A helical minibinder against (S)-scoulerine 9-O-methyltransferase

The surface covered by the binder was a largely helical patch of (S)-scoulerine 9-O-methyltransferase, a plant enzyme from the rosids. It offered methionine, leucine, isoleucine and aromatic side chains, interspersed with polar groups.

Target sequence: MEGFDGSEYLSGWGLSMIAVQMALKAAMELNVFNIIANAGPNAQLSCVEIVSKIPTTNPNAAVALDRILRTLTFNSILTASLRPCKDGTTIKQERTYGLTPKSCSPSDRQR

Starting binder, 74 residues: PMSPEEREREIEREIRFLQRVMARVMRSGGRPVSDDELRRLMREVGITDPAQVRLMLIIGRAFARLVRRRVLAQ

Structure prediction before any mutation:
Amino acid sequence: MEGFDGSEYLSGWGLSMIAVQMALKAAMELNVFNIIANAGPNAQLSCVEIVSKIPTTNPNAAVALDRILRTLTFNSILTASLRPCKDGTTIKQERTYGLTPKSCSPSDRQR
Amino acid sequence: PMSPEEREREIEREIRFLQRVMARVMRSGGRPVSDDELRRLMREVGITDPAQVRLMLIIGRAFARLVRRRVLAQ
């Protein structure tokens, strides 16, 4: 009923929020937040681990996911860390993603 | 598991929730949003499942902080 007031969306800062809102919508469509949450309260998952839990009828899901995760991390919607992993015979670093902690000192709350 | 139509409706509720969070922060000139306010905004759009409420509190807090930073930077 109330008309959409696009003037706030089209202001300078409103336009800068479009990419974040699109990334949030896409993350919801890919079930990213639920996948991370279901892995545990302080879960950190790699892009590969998240992709493995998406019902993949879309062959572009992994490419889109990488962009989504980076966008949300840059905007502090997700946290990111590095962890060691094996890639064949080498040990590499891989990026993992988690939900943000509840608005307080995160490092000492729980593991 | 949820049907595709049910999932689409769930996503629409989550997006409407975040839009309401953004509007609340903008209209208040960047005042912080309490968890109780976030829960009220969720109820208004129909998010009531306790597991979903818990997840959307986390996301809503992070989004509110982002919007607040943008509002206060102007």

All structures and effects on binding described here were computed, and none was measured.

In the starting model, binder helix 1 lay against the target around Leu24, Lys25 and Met28. Binder helix 3 ran from the target's Phe33 and Leu99, past Ile77, to Met17 and Asn75. Each step mutated the binder and was compared with the running best, initially the starting design.

1. L55E and R65D placed two acids on helix 3. Binder Leu55 had rested against target Phe33 and Asn34, while Arg65 only grazed target Thr100. The pair was predicted to be strongly deleterious, and the binder could no longer be placed reliably. A carboxylate is probably a poor substitute for leucine beside an aromatic ring, although the charge reversal at position 65 may also have contributed.

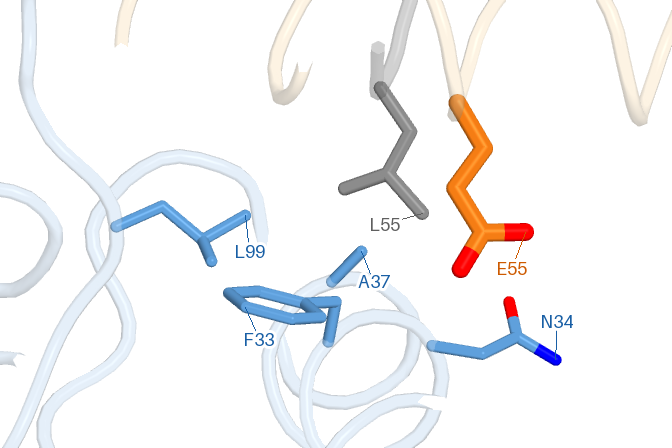
L55E beside target Phe33, Asn34, Ala37 and Leu99, with the old side chain in gray, the new one in orange and the target's residues in blue. Dashes in these pictures mark polar contacts in a single prediction; the text follows the consensus of the predictions, so the two can differ.

2. R7Q and I58F changed both contacting helices. Binder Arg7 had hydrogen-bonded to the backbone of target Met28 and Glu29 and touched Asn31, and binder Ile58 had leaned on target Leu99. The result was far inferior by the score, with no trustworthy binding geometry. Glutamine may have been too short to reach the backbone, or the phenyl ring too bulky for the isoleucine's place.

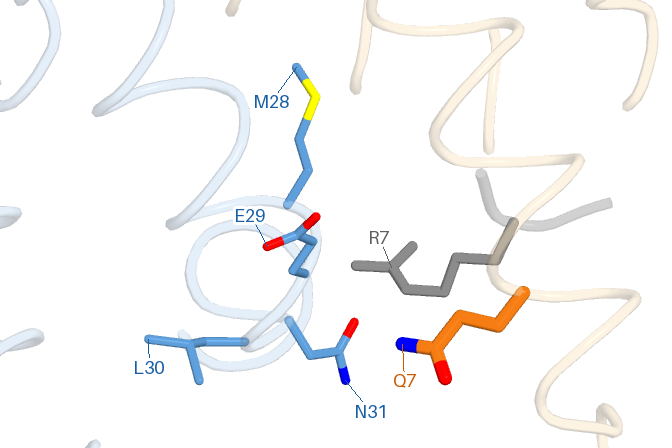
R7Q near target Met28, Glu29 and Asn31.

3. A62Y and L66H altered successive turns of helix 3, where Ala62 had faced target Ile77 and Leu66 had met target Met17, Val20 and Asn75. This was computed to be highly unfavorable. No well-defined complex emerged, plausibly because tyrosine crowded a close approach or because histidine suited the greasy patch poorly.

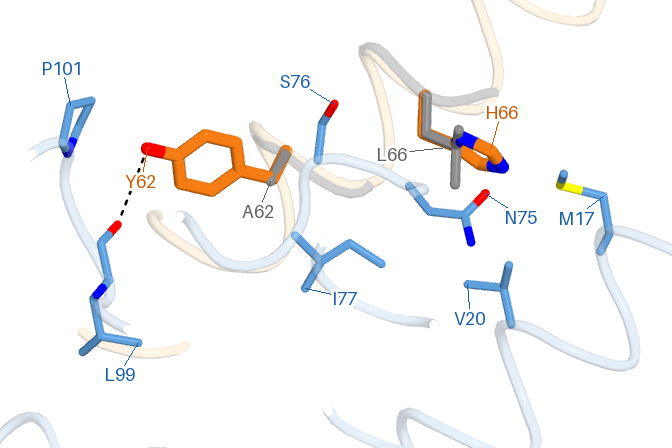
A62Y and L66H with target Met17, Val20, Asn75 and Ile77.

4. I58K and R61F replaced the binder isoleucine touching target Leu99 and an arginine that just brushed target Lys102. The modelled interface deteriorated sharply, leaving the binder's position uncertain. In effect, a positive charge had moved onto a hydrophobic contact and a hydrophobic group out to the rim, which may have been a poor trade.

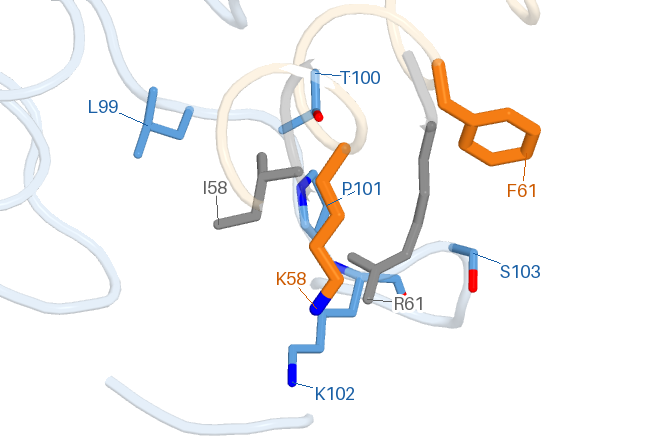
I58K and R61F, laid onto the earlier design's pose, near target Leu99, Thr100 and Lys102.

5. I58N came with V71I. Binder Ile58 had contacted target Leu99, whereas Val71 scarcely reached target Trp13. The variant was far inferior by the score and had no dependable placement. Since V71I was conservative and peripheral, the polar asparagine seemed the likelier cause, though it was not tested alone.

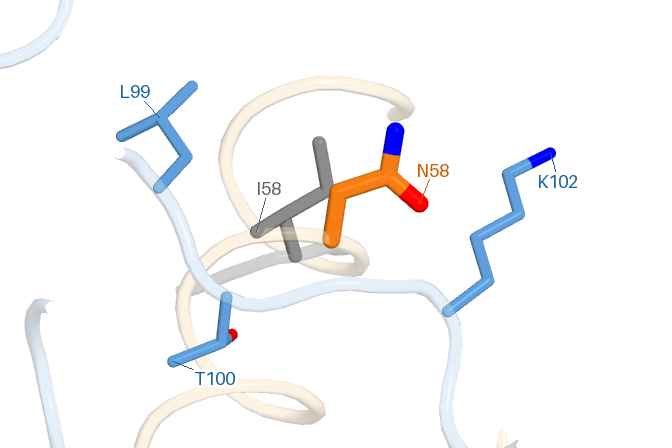
I58N, laid onto the earlier design's pose, beside target Leu99, Thr100 and Lys102.

6. E14W and L55R introduced larger side chains where binder Glu14 had lain against target Met28 and Leu55 against target Phe33 and Asn34. Together they were predicted to be severely deleterious, and no convincing complex remained. As in step 1, a charge beside target Phe33 was a reasonable suspect, but so was the bulk of the tryptophan.

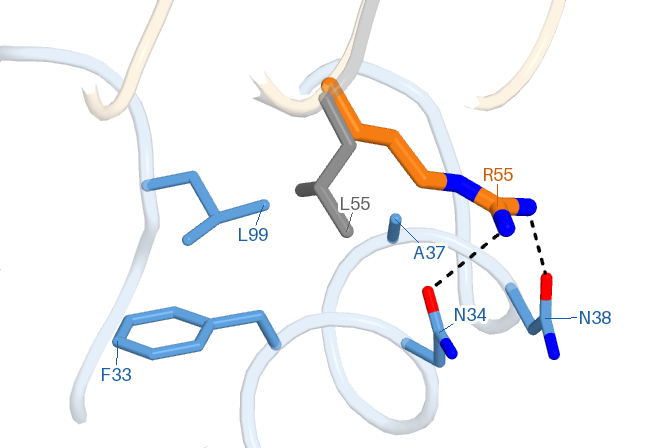
L55R with target Phe33, Asn34, Ala37 and Leu99.

7. E10Q and E12D modified two helix 1 glutamates, neither of which had held a persistent contact with the target. The modelled interface improved, and this variant became the running best. Binder Gln10 and Asp12 made no lasting contact either, so the contacts did not explain the gain. Removing a negative charge might have acted indirectly.

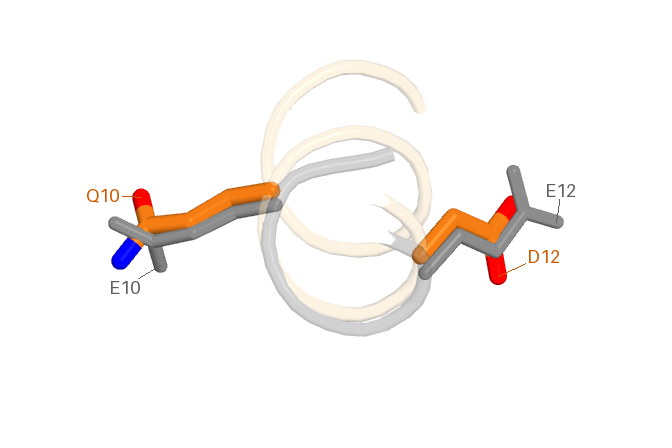
E10Q and E12D on the binder, with no target residue close enough to be drawn.

8. Q19T and R70F were made on that new background. Binder Gln19 had no regular partner on the target, but Arg70 lay along target Trp13 and Met17 and hydrogen-bonded to Ser16 and Asn75. The combination was computed to be very unfavorable, and the binding mode became unclear. Phenylalanine can offer nonpolar surface but cannot make those hydrogen bonds, and their loss probably mattered.

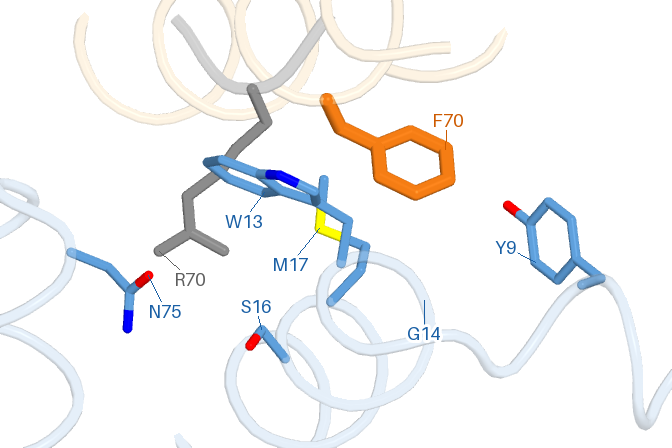
R70F among target Trp13, Ser16, Met17 and Asn75.

9. F63R and L66F changed the middle of the binder's hydrophobic face. Phe63 had nestled against target Met17, Leu24 and Ile77, with Leu66 alongside on target Met17, Val20 and Asn75. The effect was predicted to be strongly deleterious, with no credible docked arrangement. Burying arginine among nonpolar groups was the most obvious liability, although the larger residue at position 66 may have added strain.

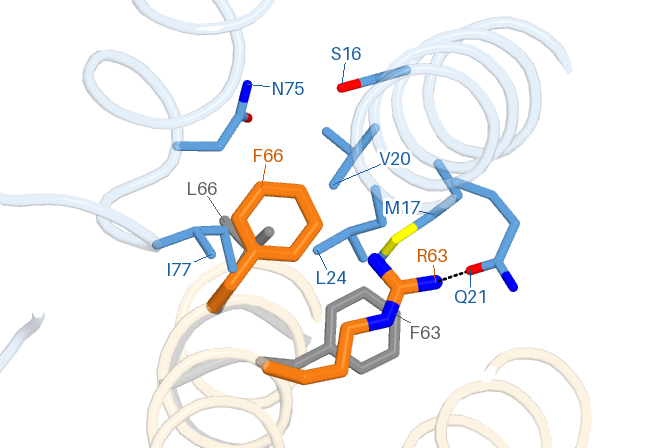
F63R and L66F with target Met17, Val20, Leu24, Asn75 and Ile77.

10. E14I and L55M replaced binder Glu14, on target Met28, and binder Leu55, which in the running best touched target Phe33, Asn34 and Leu99. By the score, the variant was far inferior. Ile14 still met target Met28, but Met55 retained only target Phe33. A new hydrogen bond from binder Arg69 to target Ser76 did not make up the difference. Branched leucine may have filled its site better than flexible methionine, though E14I could have shared the blame.

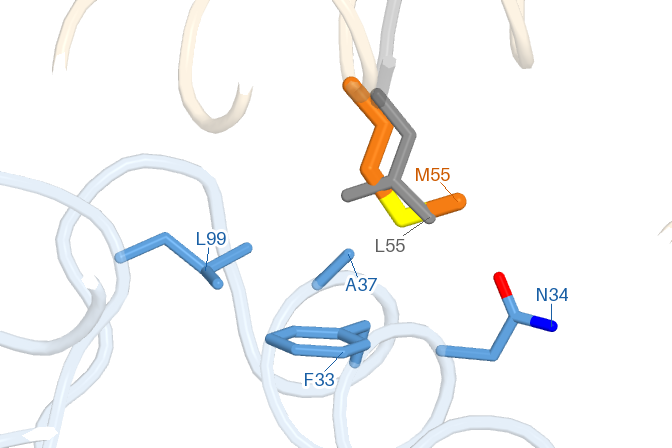
L55M beside target Phe33, Asn34, Ala37 and Leu99.

11. I11V and E14Q trimmed one helix 1 side chain and neutralized another. Ile11 had touched target Met28 and Glu29, and Glu14 had shared target Met28. The pair was computed to be favorable and was carried forward. Both new residues kept the same partners, and binder Gln52 gained a hydrogen bond to target Asn34. Less negative charge in the neighborhood of target Glu29 may have helped, but neither mutation could be credited separately.

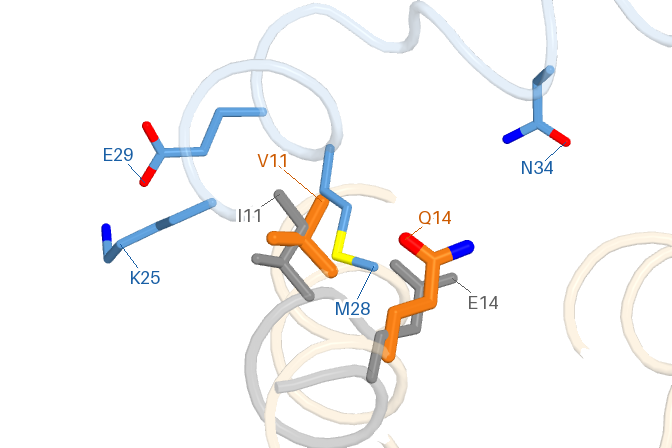
I11V and E14Q near target Lys25, Met28 and Glu29.

12. A62I and F63W enlarged adjacent binder residues, Ala62 on target Ile77 and Phe63 on target Met17, Leu24 and Ile77. Here the modelled interface deteriorated greatly. Ile62 kept its partner, while Trp63 exchanged target Ile77 for Val20 and Gln21. Binder Leu55 and Ile58 both lost touch with target Leu99, suggesting that the added bulk had levered that part of helix 3 away.

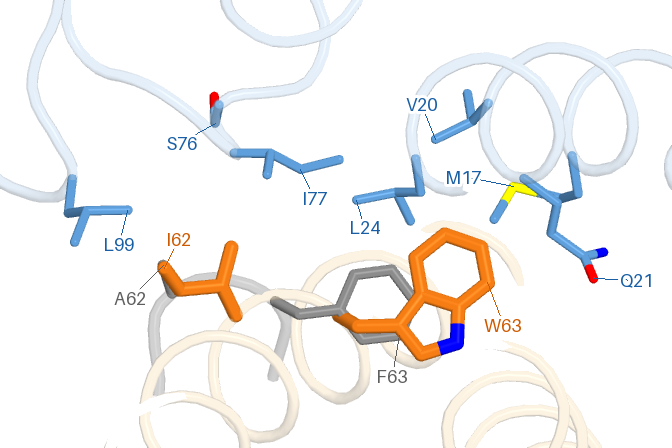
A62I and F63W with target Met17, Val20, Gln21, Leu24, Ile77 and Leu99.

13. F63A and L66E replaced the two binder side chains that together covered target Met17, Val20, Leu24, Asn75 and Ile77. The change was computed to be highly unfavorable, and the model no longer defined where the binder sat. Removing the ring probably left a hollow, while glutamate would have paid a desolvation cost on such a nonpolar surface.

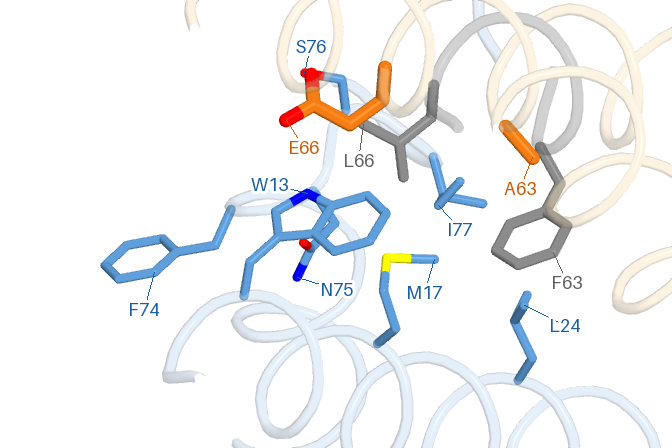
F63A and L66E near target Met17, Leu24, Asn75 and Ile77.

14. I15V and I59R altered two binder isoleucines, Ile15 against target Lys25 and Ile59 against target Phe33. They were predicted to be severely deleterious, and no reliable complex was obtained. A long, charged residue in the hydrophobic patch around target Phe33 seemed the greater problem, although shortening position 15 may also have cost some packing.

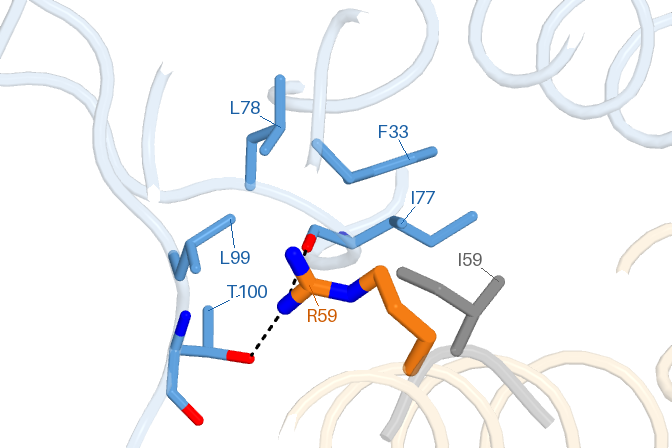
I59R among target Phe33, Ile77, Leu78 and Leu99.

15. L18Y and L66Q exchanged two binder leucines. Leu18 had sat on target Leu24 and Met28, and Leu66 on target Met17, Val20 and Asn75. The design was far inferior to the running best by the score. Tyr18 kept both partners, whereas Gln66 hydrogen-bonded to the backbone of target Asn75 and gave up Met17 and Val20. The polar bond apparently did not repay the lost hydrophobic contact, although the tyrosine could have carried its own cost.

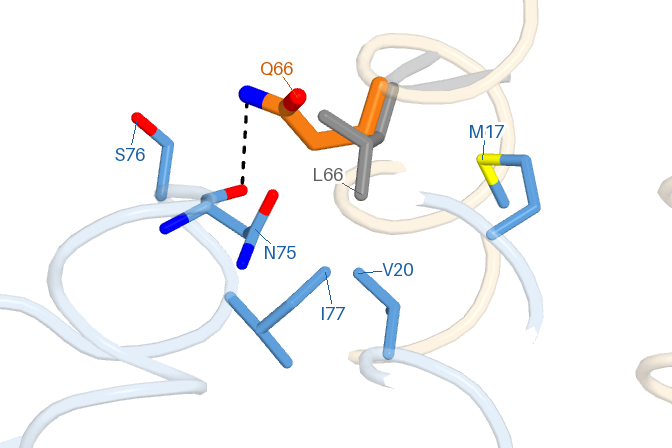
L66Q with target Met17, Val20 and Asn75.

16. V11K was paired with L55M. Binder Val11 had contacted target Met28 and Glu29, and Leu55 had contacted target Phe33, Asn34 and Leu99. The modelled interface deteriorated markedly. Lys11 formed a salt bridge with target Glu29 but left Met28, and Met55 reached target Ala37 in place of Leu99. Both variants carrying L55M thus lost that residue's contact with target Leu99, which implicated the methionine without isolating it.

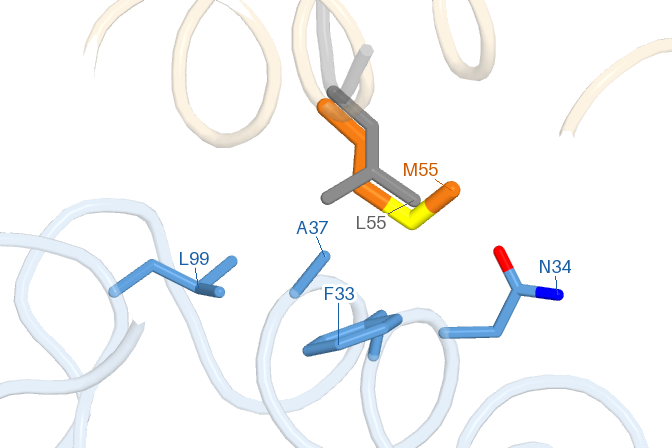
L55M near target Phe33, Asn34, Ala37 and Leu99.

17. V11T and I15M changed neighboring turns of helix 1, where Val11 had touched target Met28 and Glu29 and Ile15 only target Lys25. The pair was predicted to be beneficial and became the running best. Thr11 kept target Met28 alone, while Met15 spread across target Gln21, Leu24, Lys25 and Met28. Methionine's longer reach along the target helix was a plausible explanation, though the threonine may have contributed.

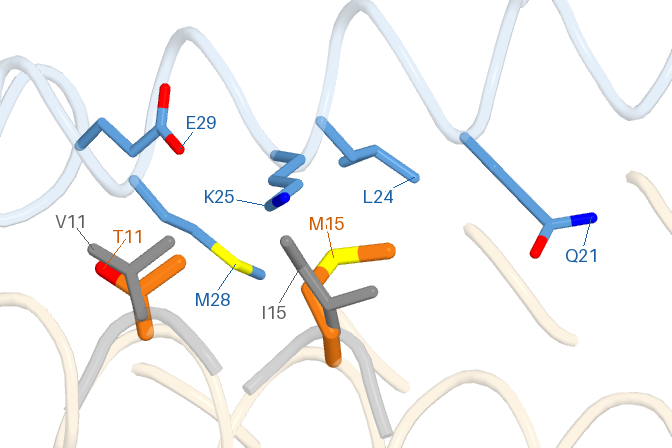
V11T and I15M with target Gln21, Leu24, Lys25, Met28 and Glu29.

The design from step 17 was the best overall and was far superior to the start by the score. It carried E10Q, I11T (by way of valine), E12D, E14Q and I15M, all on helix 1.

Final binder: PMSPEERERQTDRQMRFLQRVMARVMRSGGRPVSDDELRRLMREVGITDPAQVRLMLIIGRAFARLVRRRVLAQ

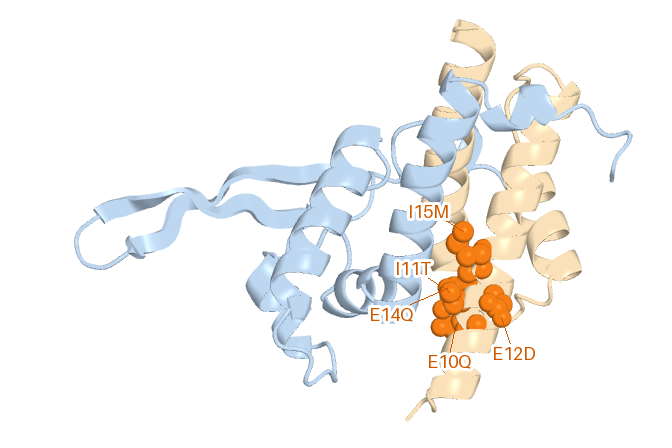
The whole final complex, with the target in pale blue, the binder in pale orange and the side chains that differ from the start as orange spheres.

Because mutations always came in pairs, preferences at single positions remained inferences. On binder helix 3, the predictions favored a closely fitted hydrophobic stripe: Leu55, Ile58 and Ile59 over target Phe33 and Leu99, a small Ala62 against target Ile77, and Phe63 and Leu66 over target Met17, Val20 and Leu24. Hydrogen bonds flanked the stripe, from binder Gln52 to target Asn34 and from binder Arg70 to target Ser16 and Asn75.

On binder helix 1, the predictions favored a compact, uncharged residue at position 11, glutamine at 14, a long, flexible nonpolar residue at 15 and leucine at 18, all gathered around target Met28, with binder Arg7 hydrogen-bonding nearby. They argued against charges or extra bulk in the helix 3 stripe, against loosening the contact with target Leu99, and against trading hydrophobic packing for an isolated hydrogen bond or salt bridge.